Side-chain replacements in a nanobody directed at a Sphingobium STAS/SEC14 domain-containing protein

A surface that mixes hydrocarbon, charge and exposed backbone poses a chemical problem: a binder must bury the nonpolar parts without leaving the polar groups unpaired. The site studied here, on a STAS/SEC14 domain-containing protein from Sphingobium, was such a surface, formed mainly by helices and their adjoining loops. All structures and binding effects were predicted from computer-generated models, and none was measured.

Target sequence: MSEDKFQIITGQRPKSVRIIFRGFWDDGTMQSYLAALRQHTATSADAVPFDKVLLDMRECTVQCQSVMEGFAKIVSKRTPHIIEYGILLPQSPLLKLQAKRLMQQTSSQFFEEEERAFQWLES

Starting nanobody sequence: QVQLAESGGGLVQPGGSLRLSCSASGGFSNIYRLGWYRQAPGKQRELVASIIMLLIGVTNYADSVKGRFTISRDNVEKRVYLEMNNLKPEDTAVYYCNARTRDGEYWGQGTQVTVSS

The two are predicted to dock like this:
Amino acid sequence: MSEDKFQIITGQRPKSVRIIFRGFWDDGTMQSYLAALRQHTATSADAVPFDKVLLDMRECTVQCQSVMEGFAKIVSKRTPHIIEYGILLPQSPLLKLQAKRLMQQTSSQFFEEEERAFQWLES
Amino acid sequence: QVQLAESGGGLVQPGGSLRLSCSASGGFSNIYRLGWYRQAPGKQRELVASIIMLLIGVTNYADSVKGRFTISRDNVEKRVYLEMNNLKPEDTAVYYCNARTRDGEYWGQGTQVTVSS
Repeated sequence: MSEDKFQIITGQRPKSVRIIFRGFWDDGTMQSYLAALRQHTATSADAVPFDKVLLDMRECTVQCQSVMEGFAKIVSKRTPHIIEYGILLPQSPLLKLQAKRLMQQTSSQFFEEEERAFQWLES
Repeated sequence: QVQLAESGGGLVQPGGSLRLSCSASGGFSNIYRLGWYRQAPGKQRELVASIIMLLIGVTNYADSVKGRFTISRDNVEKRVYLEMNNLKPEDTAVYYCNARTRDGEYWGQGTQVTVSS
């Protein structure tokens, strides 16, 4: 159902997660994303948890204010020393700025190139 | 490495309220799961409430306390709380703070809660 707008990939055995963001989101997309995050978090808690998340924003567009506020709420509740975040930046300069502002409170790395992002994710 | 200390237990009348506090030292920012457990005499320790901090925050409650108890955390003060309202005699137990990090699971020494007339 939401595969057109986002995808959460855990791989076969890595201690990492890649989240792909696509296109323009509406509030329904945000609600589906929140539900997917809750489910993934609940199923991960009883095992050794992942410690790296790559936010793959290459196919994402500039988002409206209500969706950006939803992302900001997610980011504001994170524990910064448990998960390292990498951001694979989009080409859009405005979306790059949005992503950097959103993630400035976390332990985050920014990548312009896929190869470097994936090497970091698997390291 | 994480050290947990509970406080706020005591004797309270049925229908009353208590707020338990758990201080965490030595690695609060590394904790991805915080919980409150309780153990009544002759019973197994049971989960009361938990909060998980991975991709997003998720809270969970035992059915017996849902709607009456609230777990929360304070990142600035490095504490976790359990607000207990409308207390009942069956809530009488030793309450334990619990934390899980990548390195292991940690327990406090417990605080007694007694609900009696």

Residues are numbered sequentially along each chain, without an antibody numbering scheme, and all replacements were in the binder. Initially, the binder's CDR2 loop laid Ile52, Leu54, Leu55, Ile56 and Val58 around target Thr41, while Arg33 in CDR1 and Arg102 in CDR3 made polar contacts with a neighboring target loop.

Trial 1. With the starting design as the baseline, replacing tyrosine 32 with leucine and leucine 54 with tryptophan sharply lowered predicted affinity. Binder Tyr32 had rested on target Pro49 and Ile82, and binder Leu54 on target Thr41, Ser44, Pro49 and Ile83. The variant could not be placed reliably. An indole may have been too bulky at position 54, although neither replacement was tested alone.

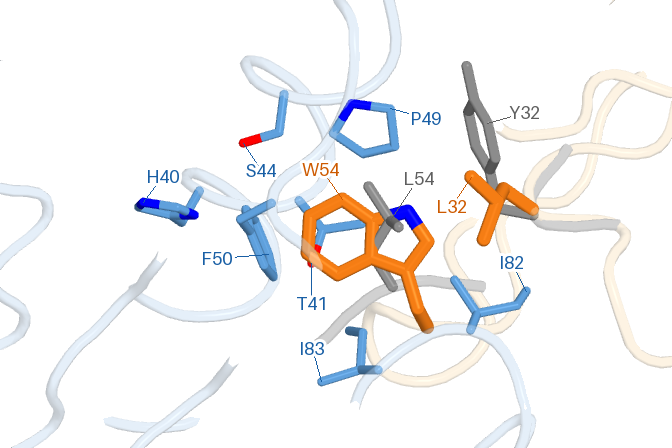
Tyrosine 32 to leucine and leucine 54 to tryptophan, laid onto the earlier pose near target Thr41, Pro49 and Ile82, with old side chains gray, new ones orange and target residues blue. Only one of the repeated predictions is pictured each time, with dashes for its possible hydrogen bonds; the discussion ignores those that don't recur across predictions.

Trial 2. Once serine 29 was changed to glycine and isoleucine 52 to phenylalanine, binding was expected to fall far below that of the best design so far. Binder Ser29 had touched target His81, and binder Ile52 had lain against target Thr41 and Ala45. No dependable binding mode emerged, perhaps because a rigid ring fitted poorly against these small residues.

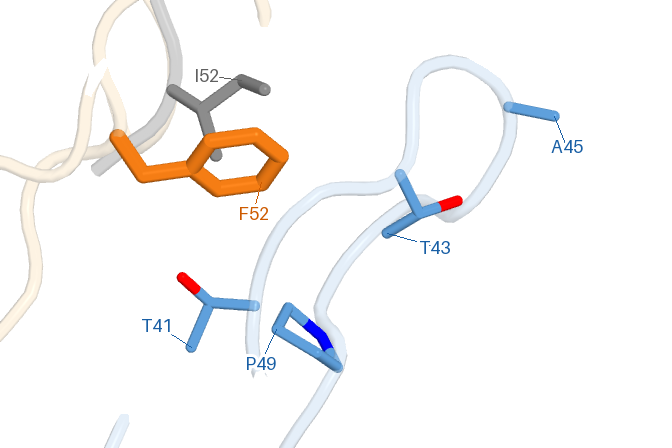
Isoleucine 52 to phenylalanine, with target Thr41, Ala45 and Pro49.

Trial 3. For leucine 55 to isoleucine with arginine 102 to tryptophan, modelled binding deteriorated greatly. Binder Leu55 had contacted target Leu37, His40 and Phe50, and binder Arg102 had hydrogen-bonded to the target backbone at Pro49, Phe50 and Ile82. The variant's orientation was uncertain. Isoleucine branches closer to the backbone than leucine, and tryptophan lacks arginine's array of hydrogen-bond donors, so either could have been responsible.

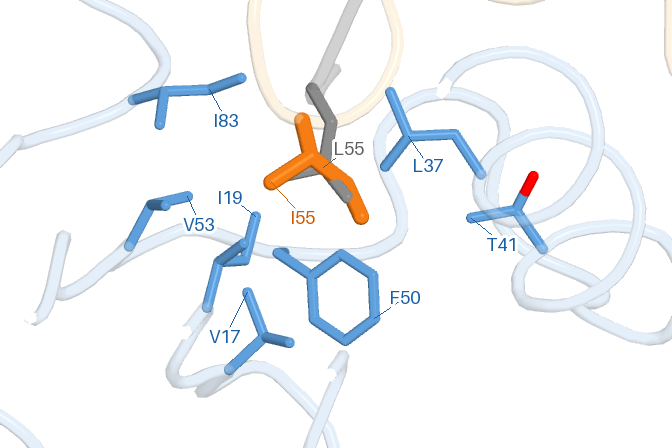
Leucine 55 to isoleucine, with target Leu37, Thr41, Phe50 and Ile83.

Trial 4. Leucine 55 to asparagine with arginine 100 to leucine seemed to diminish predicted affinity severely. No trustworthy complex was obtained. Binder Arg100 had only grazed target Ala45 and Asp46, so the likelier cause was a polar amide replacing Leu55 against hydrophobic target Leu37 and Phe50.

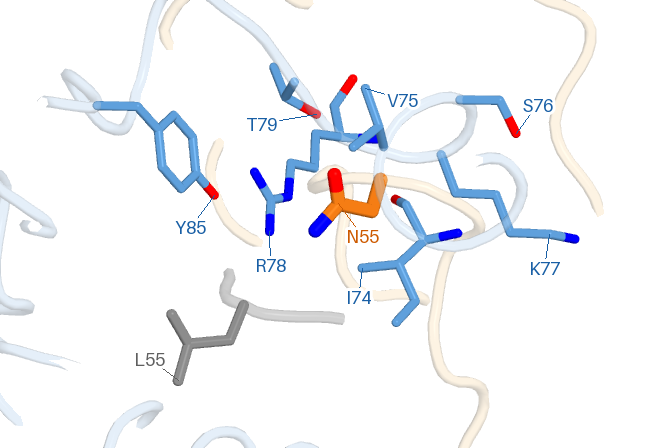
Leucine 55 to asparagine, laid onto the earlier pose, with target Ile74, Lys77, Arg78 and Tyr85.

Trial 5. The variant combining arginine 33 to tryptophan and isoleucine 56 to threonine was computed to be far worse than the best design so far. Binder Arg33 had formed a salt bridge with target Asp46, and binder Ile56 had covered target Leu37 and Arg38. Without a credible pose, added bulk at position 33 and reduced nonpolar surface at 56 remained only possible explanations.

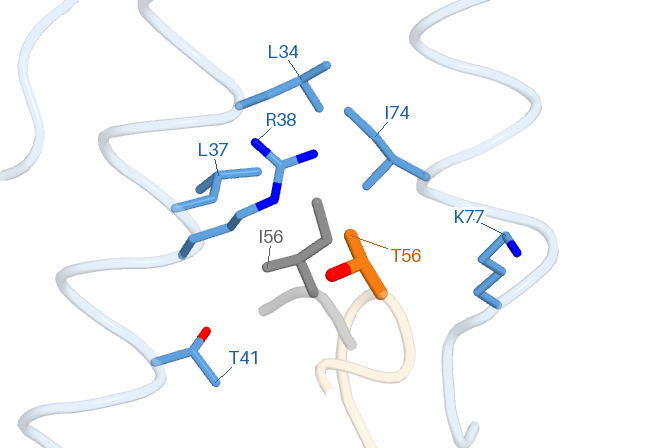
Isoleucine 56 to threonine, laid onto the earlier pose, with target Leu34, Leu37, Arg38 and Thr41.

Trial 6. Relative to the best design so far, serine 29 to leucine with leucine 55 to glutamine lowered predicted affinity. The former contacts, with target His81 and with target Leu37, His40 and Phe50 respectively, could not be followed in the uncertain model. As with asparagine, an amide at binder position 55 probably suited its nonpolar surroundings poorly.

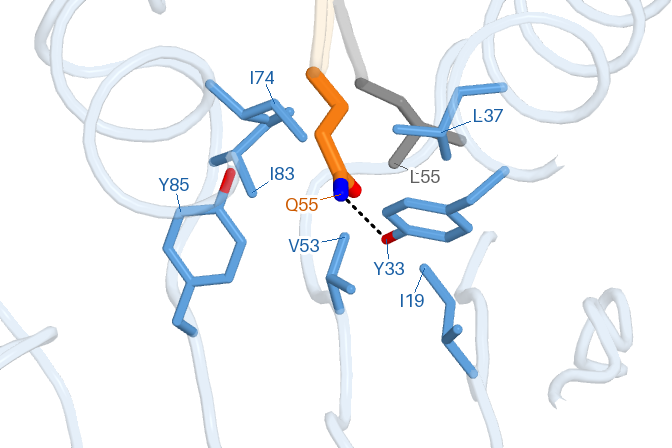
Leucine 55 to glutamine, with target Leu37, Val53, Ile74 and Ile83.

Trial 7. After arginine 33 to histidine and arginine 102 to valine were introduced, binding was expected to decrease markedly. The variant found no well-defined position on the target. Valine's side chain could not donate the hydrogen bonds that binder Arg102 had made to the target backbone, and histidine probably could not reach target Asp46 as binder Arg33 had.

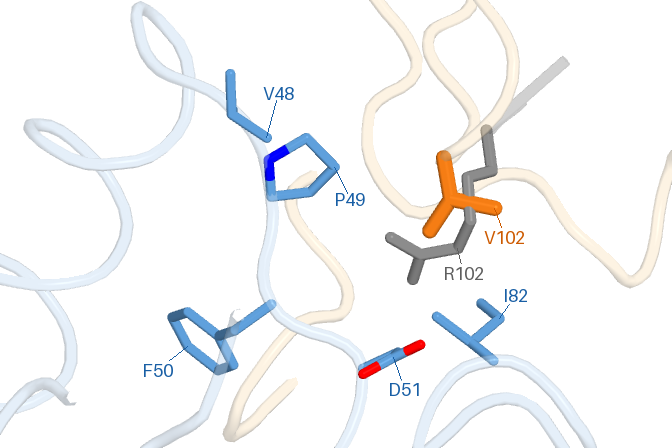
Arginine 102 to valine, with target Pro49, Phe50, Asp51 and Ile82.

Trial 8. With glycine 57 to glutamate and arginine 100 to lysine, modelled binding improved. Binder position 57 made no persistent target contact before or after, and position 100 remained at the fringe of target Ala45 and Asp46. Binder Arg102 gained packing against target Ile82, but the contacts offered little further explanation. This variant became the best design so far.

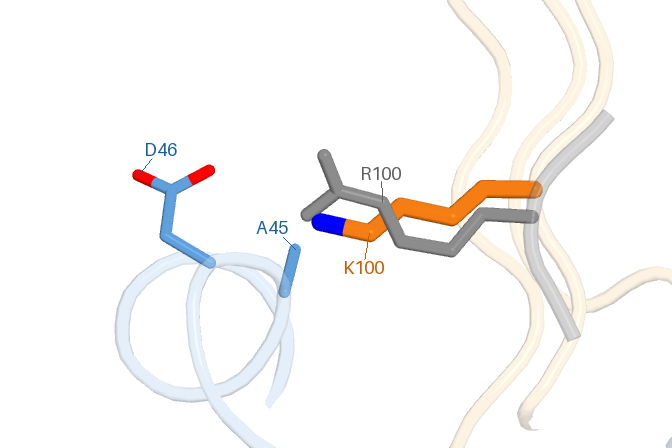
Arginine 100 to lysine, with target Ala45 and Asp46.

Trial 9. Isoleucine 52 to glutamate with leucine 55 to proline appeared to weaken predicted affinity greatly. The complex could not be modelled convincingly. Glutamate put a charge where binder Ile52 had met target Thr41 and Ala45. Proline, which restricts the main chain and lacks an amide hydrogen, may have disrupted the bond from the binder backbone at position 55 to target Thr41.

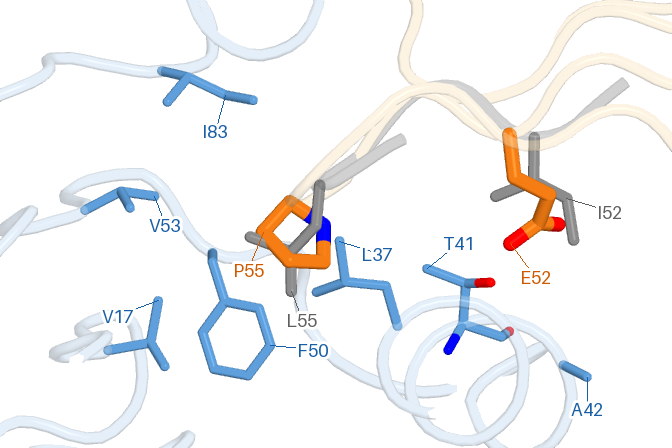
Isoleucine 52 to glutamate and leucine 55 to proline, with target Leu37, Thr41 and Phe50.

Trial 10. The combination of isoleucine 31 to tyrosine, isoleucine 52 to tyrosine and arginine 102 to phenylalanine was computed to be much worse. Its placement was unresolved. Binder Ile31 had only brushed target Ile82, so the more plausible liabilities were another ring at position 52 and the loss of Arg102's hydrogen bonds to the target backbone.

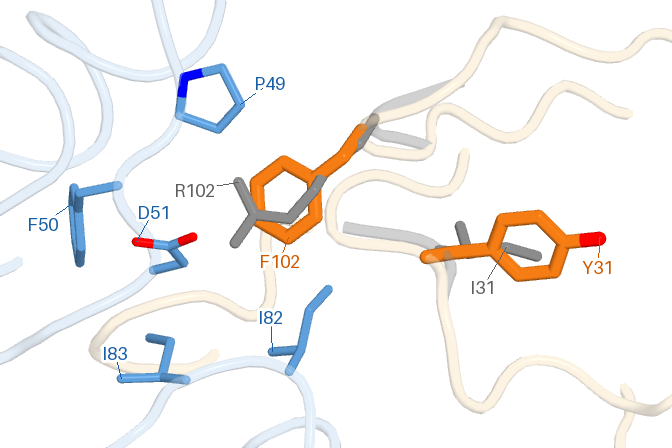
Arginine 102 to phenylalanine and isoleucine 31 to tyrosine, with target Pro49, Phe50, Asp51 and Ile82.

Trial 11. Against the best design so far, isoleucine 52 to glycine with valine 58 to leucine lowered predicted affinity substantially. No reliable arrangement was found. Glycine removed the side chain that had met target Thr41 and Ala45, while leucine enlarged the one beside target Arg38 and Thr41. Either could have spoiled a close fit.

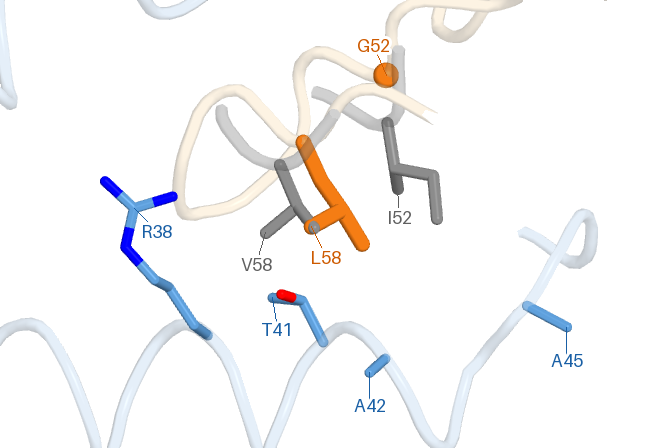
Isoleucine 52 to glycine and valine 58 to leucine, with target Arg38, Thr41, Ala42 and Ala45.

Trial 12. Once serine 29 to aspartate, methionine 53 to glutamate and isoleucine 56 to tyrosine were combined, binding was expected to increase. Binder Tyr56 kept isoleucine's contacts and extended to target Leu34, Ile74 and Lys77. Binder Glu53 retained its main-chain bond to target Thr79 and packed against Lys77, with which binder Glu57 now formed a salt bridge. Binder Asp29 stayed on target His81, although binder Tyr32 left target Ile82. Broader packing and charge pairing probably both helped, and all three replacements were carried forward.

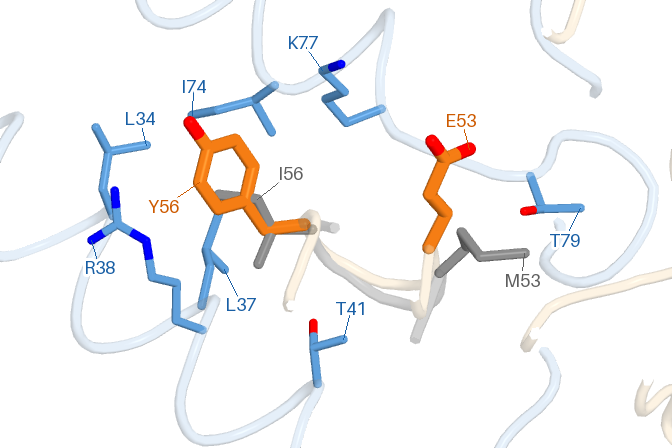
Isoleucine 56 to tyrosine and methionine 53 to glutamate, with target Leu34, Leu37, Ile74, Lys77 and Thr79.

Trial 13. For aspartate 29 to asparagine, tyrosine 32 to methionine and tyrosine 56 to methionine, modelled binding deteriorated sharply. Binder Asn29 still touched target His81, but Met32 lay on target Pro49 and Ile82, without the hydrogen bond that tyrosine had by then made to the backbone of target Ala45. Binder Met56 no longer reached target Ile74 or Lys77, and binder Glu53 lost its bond to target Thr79. The tyrosines had apparently supplied reach and polarity that methionine could not.

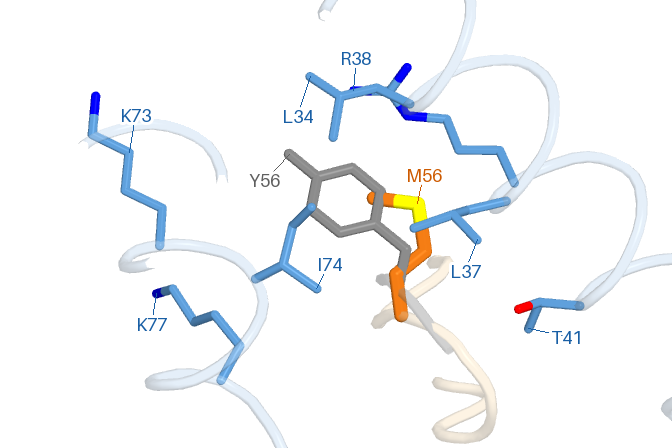
Tyrosine 56 to methionine, with target Leu34, Leu37, Arg38, Ile74 and Lys77.

Trial 14. Isoleucine 52 to leucine with leucine 54 to methionine seemed to diminish predicted affinity. Binder Leu52 touched target Ala47 instead of Thr41 and Ala45, and binder Met54 gave up target Ser44 and Ile83 for Ala47 and Pro49. Binder Glu53 gained a salt bridge with target Arg78, but the binder's links to target Asp46, Thr79 and His81 through Arg33, Glu53 and Asp29 disappeared. Even conservative replacements thus appeared able to shift the interface.

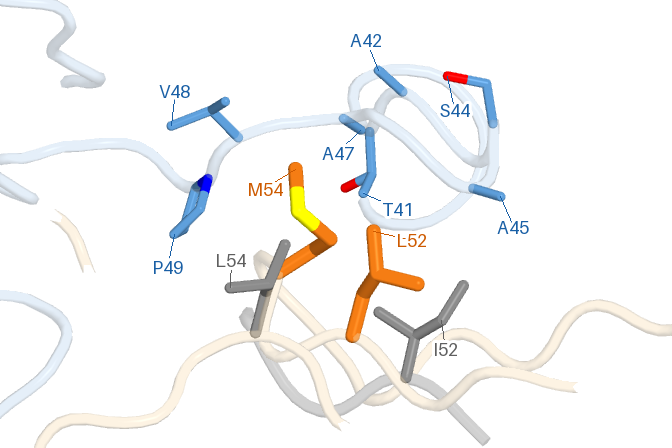
Isoleucine 52 to leucine and leucine 54 to methionine, with target Thr41, Ala45, Ala47 and Pro49.

Trial 15. The variant with arginine 33 to leucine, valine 58 to glutamine and arginine 102 to tyrosine was computed to be far worse. No convincing pose remained. Binder Arg33 had bonded to target Ala45 and Asp46, Val58 had packed on the helix around target Thr41, and Arg102 had bonded to the target backbone at Val48, Phe50 and Ile82. Losing both arginines' polar contacts was a plausible cause.

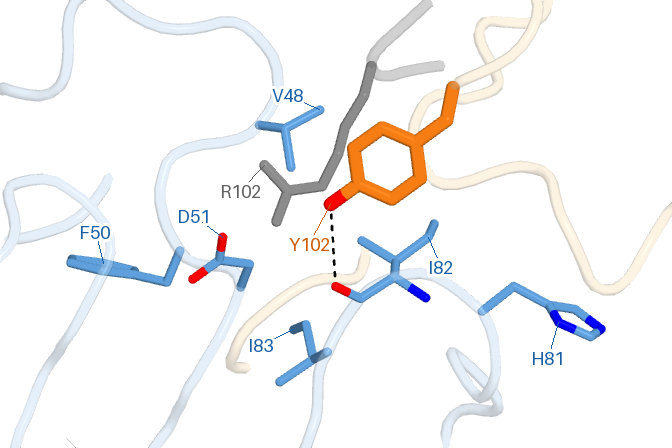
Arginine 102 to tyrosine, with target Val48, Phe50, Asp51 and Ile82.

Trial 16. With the best design so far as the baseline, asparagine 30 to histidine and arginine 33 to asparagine raised predicted affinity. Binder His30 packed against target His81, which asparagine had only skimmed. Binder Asn33 kept the hydrogen bond to the backbone of target Ala45 but lost the salt bridge to Asp46, which was therefore apparently dispensable. Binder Ile31 and Tyr32 gained hydrogen bonds to target Thr79 and Ala47, respectively, suggesting a better seated CDR1. Both replacements were retained.

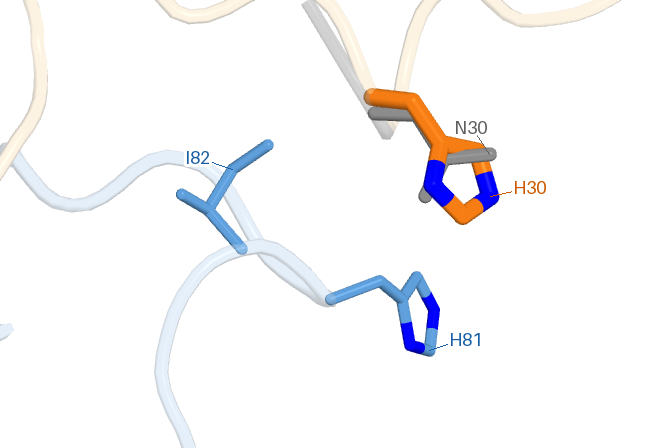
Asparagine 30 to histidine, with target His81 and Ile82.

Trial 17. When aspartate 29 to glutamate, leucine 55 to phenylalanine and tyrosine 56 to phenylalanine were combined, binding was expected to decrease steeply. The resulting pose was unreliable. Binder Asp29 had lain on target Pro80 and His81, and Tyr56 had spanned target Leu34 to Lys77 across the helices. A ring at position 55 may have crowded target Leu37 and Phe50, but the longer acid or missing hydroxyl could also have contributed.

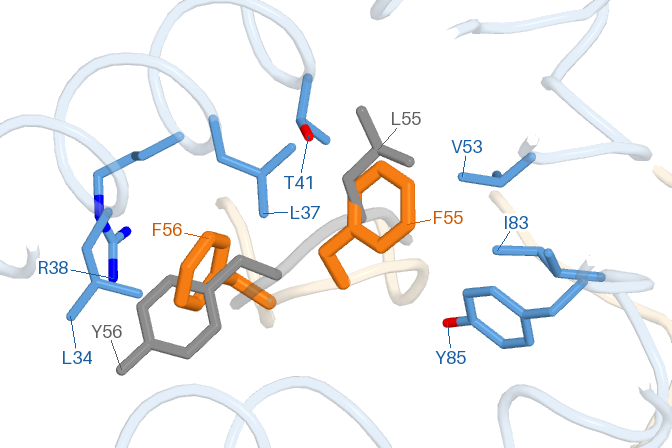
Leucine 55 to phenylalanine and tyrosine 56 to phenylalanine, with target Leu34, Leu37, Arg38 and Thr41.

The best design overall was that of trial 16, which also carried the replacements from trials 8 and 12. It was predicted to bind far better than the starting design, with moderate confidence in its interface.

Final nanobody sequence: QVQLAESGGGLVQPGGSLRLSCSASGGFDHIYNLGWYRQAPGKQRELVASIIELLYEVTNYADSVKGRFTISRDNVEKRVYLEMNNLKPEDTAVYYCNAKTRDGEYWGQGTQVTVSS

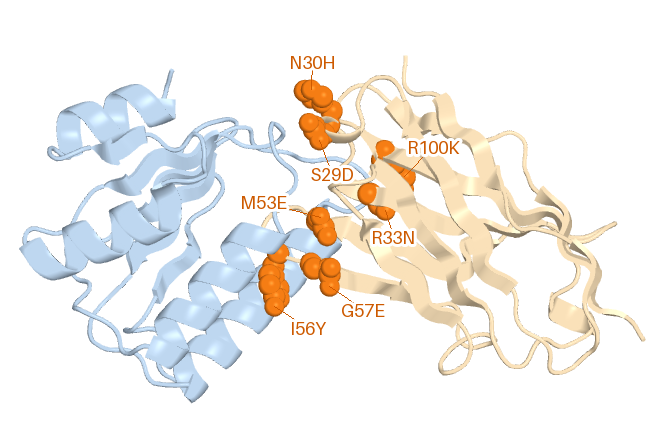
The final complex, with the target pale blue, the binder pale orange and side chains that differ from the start as orange spheres.

Because replacements were always made in groups, preferences at single positions remained inferences. The predictions favored a closely fitted aliphatic core in the binder: Ile52 and Val58 around target Thr41, Leu54 against target Val48, Ile82 and Ile83, and Leu55 against target Leu37 and Phe50. Beside it they favored Tyr56, reaching across to target Ile74 and Lys77, with the binder main chain at 55 and 56 bonded to target Thr41.

Around this core, the predictions favored hydrogen-bond donors for the target's loop backbone, notably binder Arg102, Tyr32 and Asn33, together with Asp29 and His30 against target His81. Complementary charges completed the final model, with binder Glu57 paired to target Lys77, Lys100 to Asp46 and Arg102 to Asp51. The changes to avoid, on these predictions, were altering the size, branching or polarity of the aliphatic core, exchanging Arg102 for an aromatic or aliphatic residue, and giving up either tyrosine at 32 or 56.